The target is a thioesterase from Streptomyces.

Target sequence: MATRRSYWAPLRSRIGDVDSNQHVNFIALATWYDEAVAAFTLDTIGTPVGGSVPDLPPWSYQIQYLGEVTYPGNYEVALTVRSVDTGSVHYELGVFRSGTCLGVADAIGPPGKLRASH

Starting binder sequence: MVRIVPITEDGRIFVRIEDEGDFVVGYLIARDGEDETELASMQIKAEHPTVRITFPPPEGFSEETARFLRENRYWATGKAFEAAEEYLDENRR

Every structure and binding outcome described here comes from prediction, and none has been measured.

## Candidate 1: V51R

V51R leaves predicted binding essentially unchanged. A small hydrophobic side chain on the binder's fifth strand becomes long and positively charged, but neither version settles into a reliable position on the target. The starting design remains the current lead.

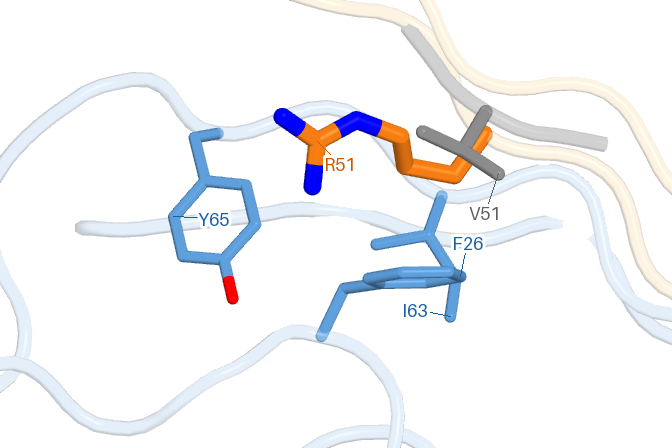
V51R near target F26, I63 and Y65, with the old side chain in gray, the new one in orange and target residues in blue. Throughout, dashed lines are the polar contacts of just the one model drawn; the text goes by what most predictions agree on, which may be fewer bonds.

## Candidate 2: I53L + R73Q

With I53L + R73Q, the modelled interaction stays about the same. One change rearranges a hydrophobic side chain on the fifth strand, and the other removes a charge from the binder's first helix. The docking is still uncertain, and neither is kept.

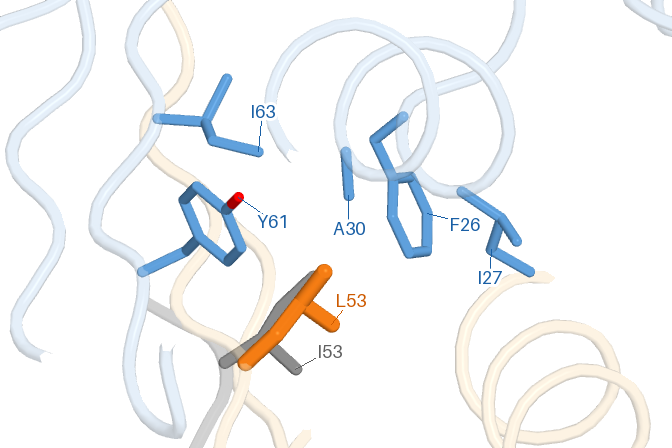
I53L with target F26, I27, A30, Y61 and I63.

## Candidate 3: R73G

R73G makes no appreciable difference to predicted binding. Glycine removes the side chain altogether and tends to loosen a helix, but there is no dependable interface against which to judge that. The current lead stands.

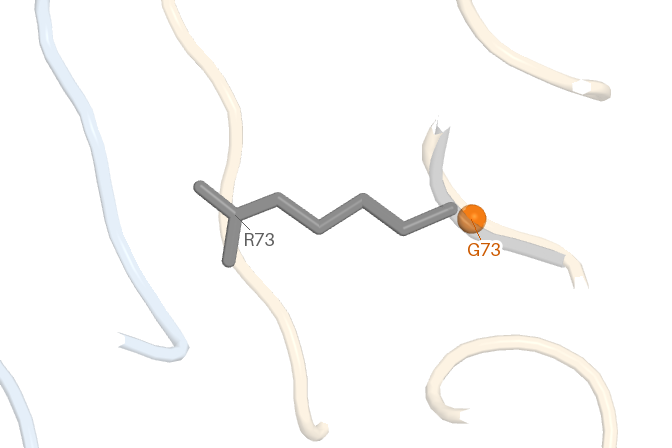
R73G, with the old binder laid onto the new pose and no target residue close enough to draw.

## Candidate 4: T54I + Y74R

For T54I + Y74R, predicted binding is again about the same. The strand becomes more hydrophobic and the helix trades an aromatic ring for a charge, yet the binder's placement remains unresolved. Both changes are dropped.

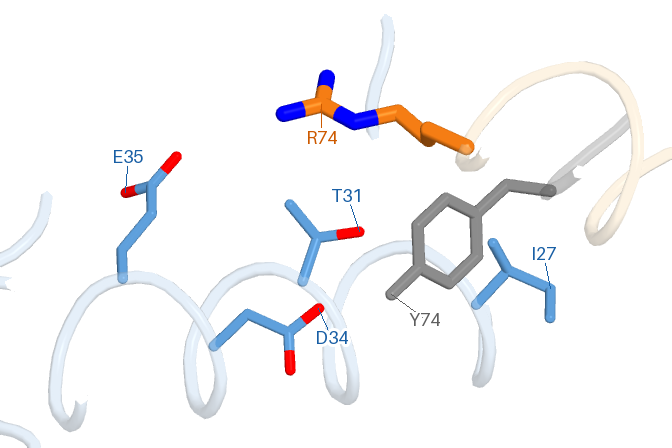
Y74R beside target I27, T31, D34 and E35.

## Candidate 5: T54S + F55S

T54S + F55S leaves the modelled interaction much as it was. The serines strip bulk from the fifth strand, including an aromatic ring. With no trustworthy docking before or after, this says little about either position, and the starting design is retained.

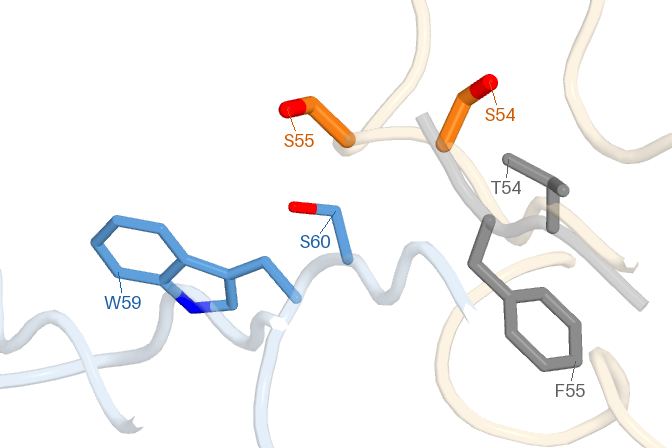
T54S + F55S near target W59 and S60, with the old binder laid onto the new pose.

## Candidate 6: R52K

After R52K, predicted binding is practically unchanged. Lysine keeps this strand position positive while offering fewer ways to donate hydrogen bonds. The binder still finds no definite site, so R52 stays.

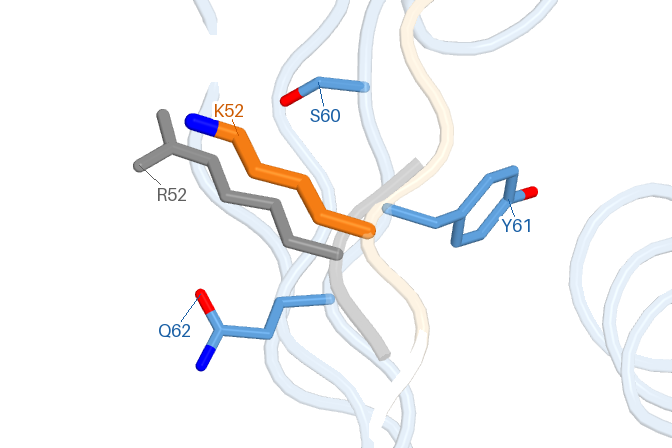
R52K alongside target S60, Y61 and Q62.

## Candidate 7: P57K

P57K improves predicted binding, and this candidate becomes the current lead. The binder now has a defined pose. Its fifth strand pairs with a target strand, with backbone hydrogen bonding from binder V51 to target I63, I53 to Y61, and F55 to W59. Its first helix lies against the target's helical residues I27, T31 and D34.

Binder K57 itself, in the loop after the strand, makes no lasting contact, so the benefit is probably indirect. Removing one of a run of prolines may give the backbone the freedom it needs to pair.

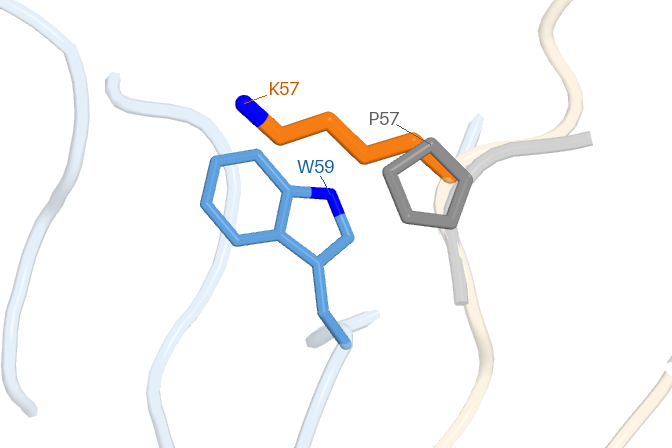
P57K in the binder, near target W59.

## Candidate 8: G26A + F55G + P58D + Y74P

The modelled interaction gets weaker with G26A + F55G + P58D + Y74P, and the defined pose disappears. In the current lead, binder G26 and P58 have no regular contact with the target. Binder F55, however, rests against target W59 and pairs with its backbone, while binder Y74 lies on target I27, T31 and D34 and hydrogen-bonds to D34.

Glycine removes the ring at 55 and makes the strand floppier, and proline removes the tyrosine's ring and hydroxyl and may distort the helix. Either could explain the loss, but their effects cannot be separated. Nothing is carried forward.

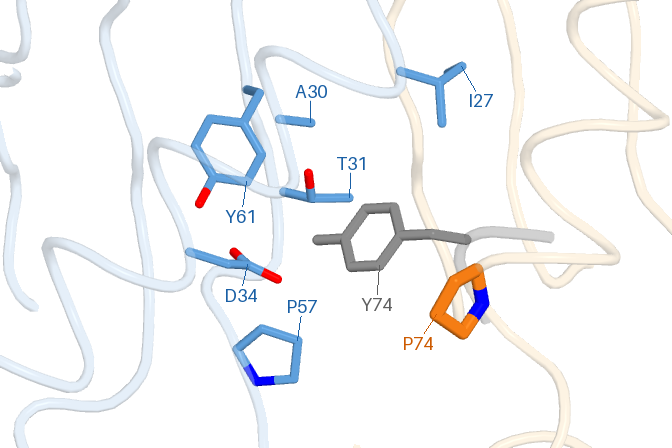
Y74P with target I27, A30, T31, D34, P57 and Y61, the variant laid onto the earlier design's pose.

## Candidate 9: T77S

Predicted binding is effectively unchanged by T77S. Threonine and serine at this helix position both just graze target I27, which suggests that the missing methyl group contributes little here. The current lead keeps T77.

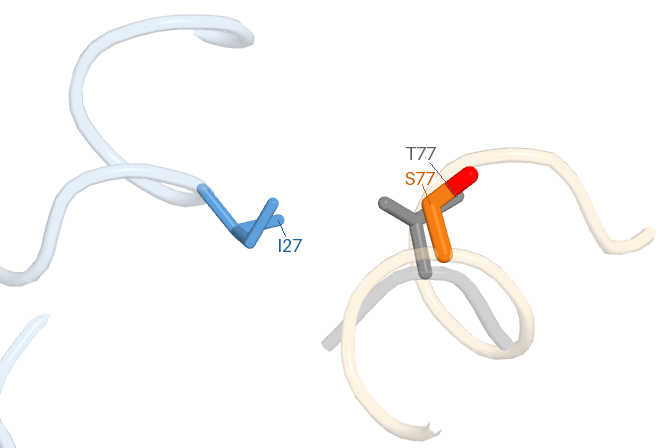
T77S next to target I27.

## Candidate 10: P49N + I53L + R73K + A84V

P49N + I53L + R73K + A84V makes the modelled interaction stronger, and all four enter the current lead. The contacts do not show why. Binder N49, like the proline, only brushes target F26, I63, Q64 and Y65. Binder L53 preserves the packing against target I27 and the backbone pairing with Y61.

On the helix, K73 gives up the arginine's contact with target P57, and position 84 stays clear of the target. Removing proline from the start of the strand might ease pairing, but no single change can be credited.

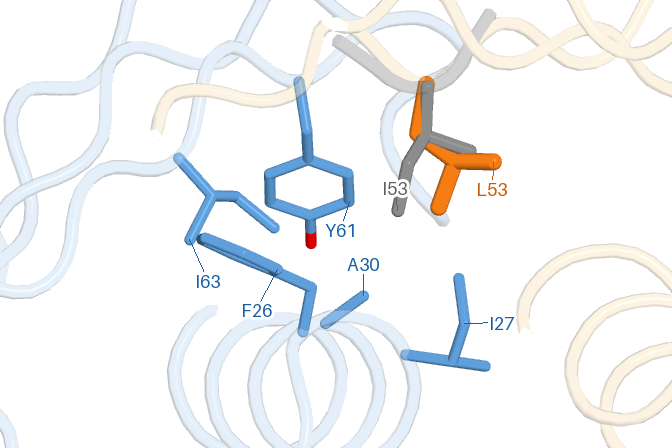
I53L among target F26, I27, A30, Y61 and I63.

## Candidate 11: V51A + L53F + F55L + Y74I

With V51A + L53F + F55L + Y74I, predicted binding is reduced. The pose changes, and the strand pairing slips by two residues: binder position 51 moves from target I63 to Y65, 53 from Y61 to I63, and 55 from W59 to Y61.

Binder A51 loses the valine's contact with target F26. Binder F53 now sits against target F26 and Y65, and L55 against F26, I27 and Y61. Binder I74 reaches target N25, abandoning the tyrosine's packing on T31 and D34 and its hydrogen bond to D34. The new hydrophobic contacts apparently do not make up for the original arrangement, and the current lead is kept.

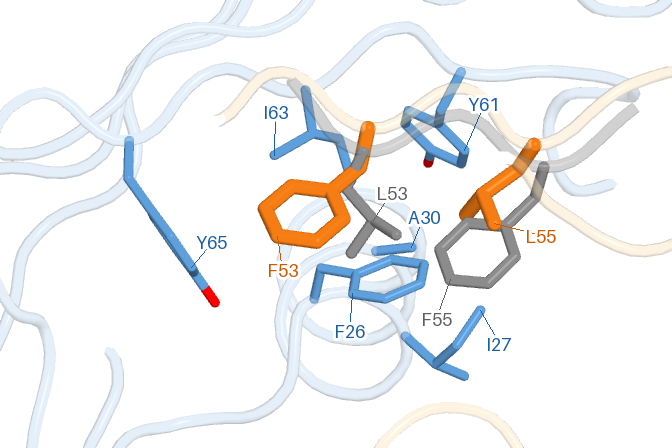
L53F + F55L with target F26, I27, A30, Y61, I63 and Y65, the old binder laid onto the new pose.

## Candidate 12: V51M + F81Y

V51M + F81Y greatly improves predicted binding and gives a new current lead. Binder V51 leaned on target F26; the longer, flexible methionine covers both F26 and I27 while keeping the backbone pairing with I63. On the helix, binder Y81 retains the phenylalanine's contacts with target F26 and I27 and adds N25, a plausible neighbour for its polar hydroxyl.

Strand and helix thus close around the same hydrophobic patch. Fuller burial of that patch is a likely explanation, although this candidate cannot divide the gain between its changes.

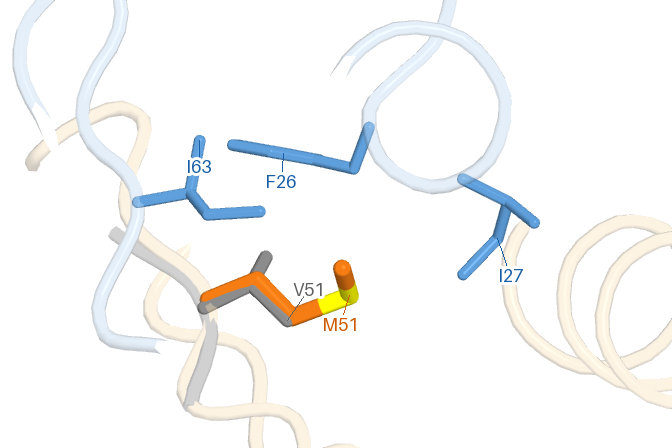
V51M against target F26, I27 and I63.

## Candidate 13: N49Y + T50Q + L53N + T54K

The modelled interaction becomes much weaker with N49Y + T50Q + L53N + T54K, and no reliable pose survives. All four sit on the pairing strand. In the current lead, binder N49 hydrogen-bonds through its backbone to target Y65, T50 rests on Q64, L53 contacts I27 and Y61, and T54 skims W59 and S60.

Asparagine at 53 puts a polar amide where a hydrophobic side chain fitted, and losing both threonines may make the strand less stable. These are suspects rather than isolated causes, and the set is discarded.

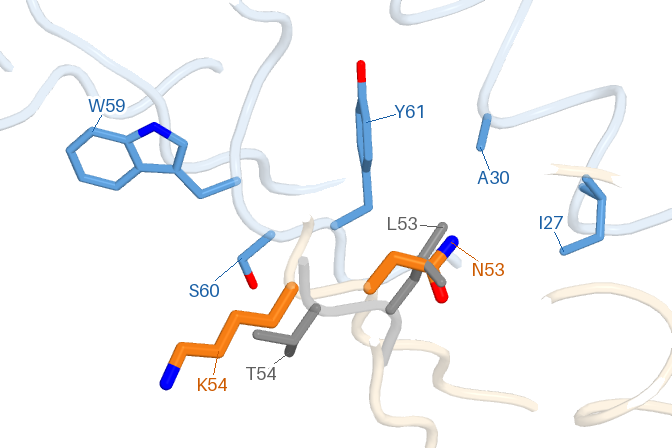
L53N + T54K near target I27, A30, W59, S60 and Y61.

## Candidate 14: M1P

M1P strengthens the modelled interaction and joins the current lead. Neither methionine nor proline holds a contact with the target from the binder's N-terminus, so the contacts leave this gain unexplained.

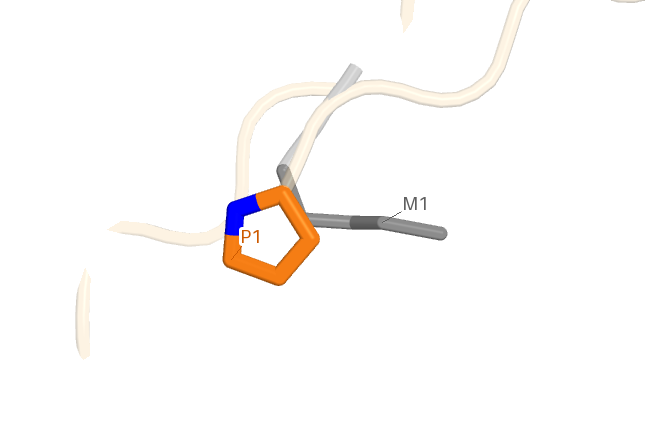
M1P, with no target residue close enough to draw.

## Candidate 15: M51V

Predicted binding is reduced by M51V. Valine still touches target F26 and pairs with the I63 backbone, but it no longer reaches I27. Next door, binder T50 shifts its packing from target Q64 to Q62.

Because Y81 remains in place, this reversal shows that methionine contributes in its own right, probably through its reach across the hydrophobic patch. The current lead keeps M51.

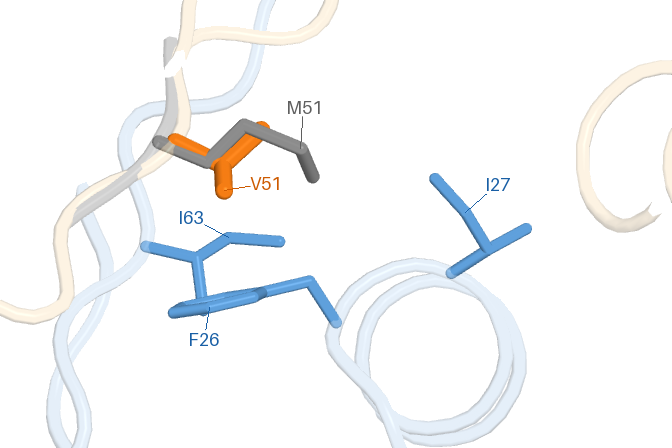
M51V with target F26, I27 and I63.

## Candidate 16: R52H + Y74I + T77W + G78Y

R52H + Y74I + T77W + G78Y sharply reduces predicted binding. Binder H52 keeps the arginine's hydrogen bond to target S60 and its packing on Q62, but loses the hydrogen bond to Q62. Binder I74 touches only target T31, giving up I27 and D34, including the hydrogen bond to D34.

Binder W77 contacts target I27 as the threonine did, while Y78 presses on N25, I27 and A28, where glycine scarcely met I27. Meanwhile, binder L53 loses I27. The large rings may crowd the space between helix and target, though the lost hydrogen bonds could matter as much. None of these changes is kept.

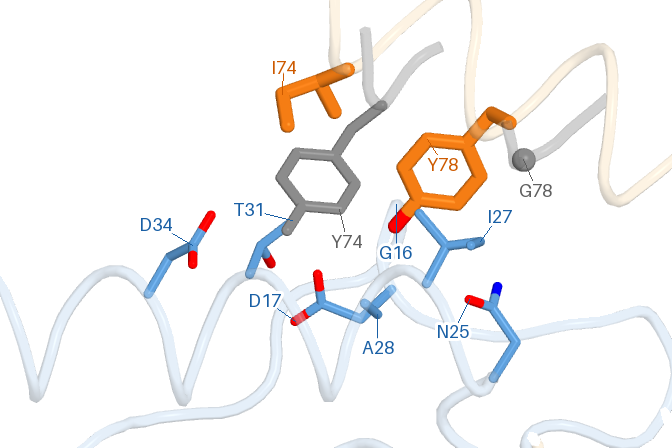
Y74I + G78Y with target G16, D17, N25, I27, A28, T31 and D34.

## The final design

The best design overall is candidate 14, which carries M1P + P49N + V51M + I53L + P57K + R73K + F81Y + A84V. Its predicted binding is far stronger than that of the starting design, and its interface is modelled with confidence.

Final binder sequence: PVRIVPITEDGRIFVRIEDEGDFVVGYLIARDGEDETELASMQIKAEHNTMRLTFPKPEGFSEETARFLRENKYWATGKAYEAVEEYLDENRR

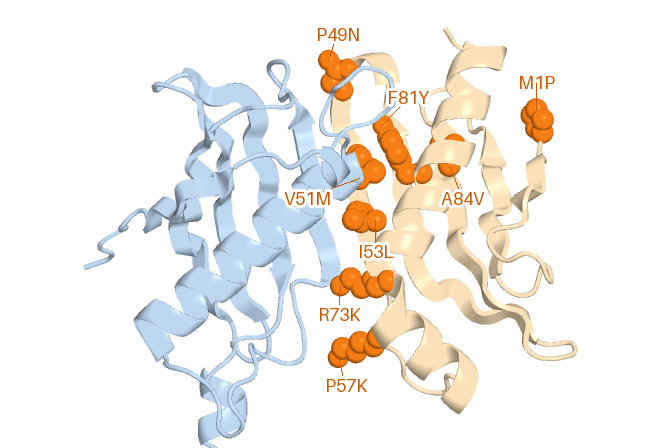
The final complex, with the target in pale blue, the binder in pale orange and side chains that differ from the start as orange spheres.

## What this target wants

The predictions favor a binder strand that pairs with the target's strand in a particular register: binder 49 with target Y65, 51 with I63, 53 with Y61, and 55 with W59. They also favor hydrophobic cover for target F26 and I27. Methionine at binder 51 has the clearest support, helped by an aliphatic residue at 53 and an aromatic one at 81, here tyrosine, which also reaches target N25.

Around that core, the best model places binder F55 against target W59 and T50 against Q64. Binder R52 hydrogen-bonds to target S60 and Q62, and Y74 combines packing on I27 and T31 with a hydrogen bond to D34. A small residue suffices at binder 77, and lysine is preferred over proline at binder 57, despite making no steady contact.

The predictions argue against shortening binder 51 to valine. More tentatively, since these changes came in groups, they discourage a polar residue at 53, glycine at 55, losing the arginine at 52 or the tyrosine at 74, and bulky rings at 77 and 78.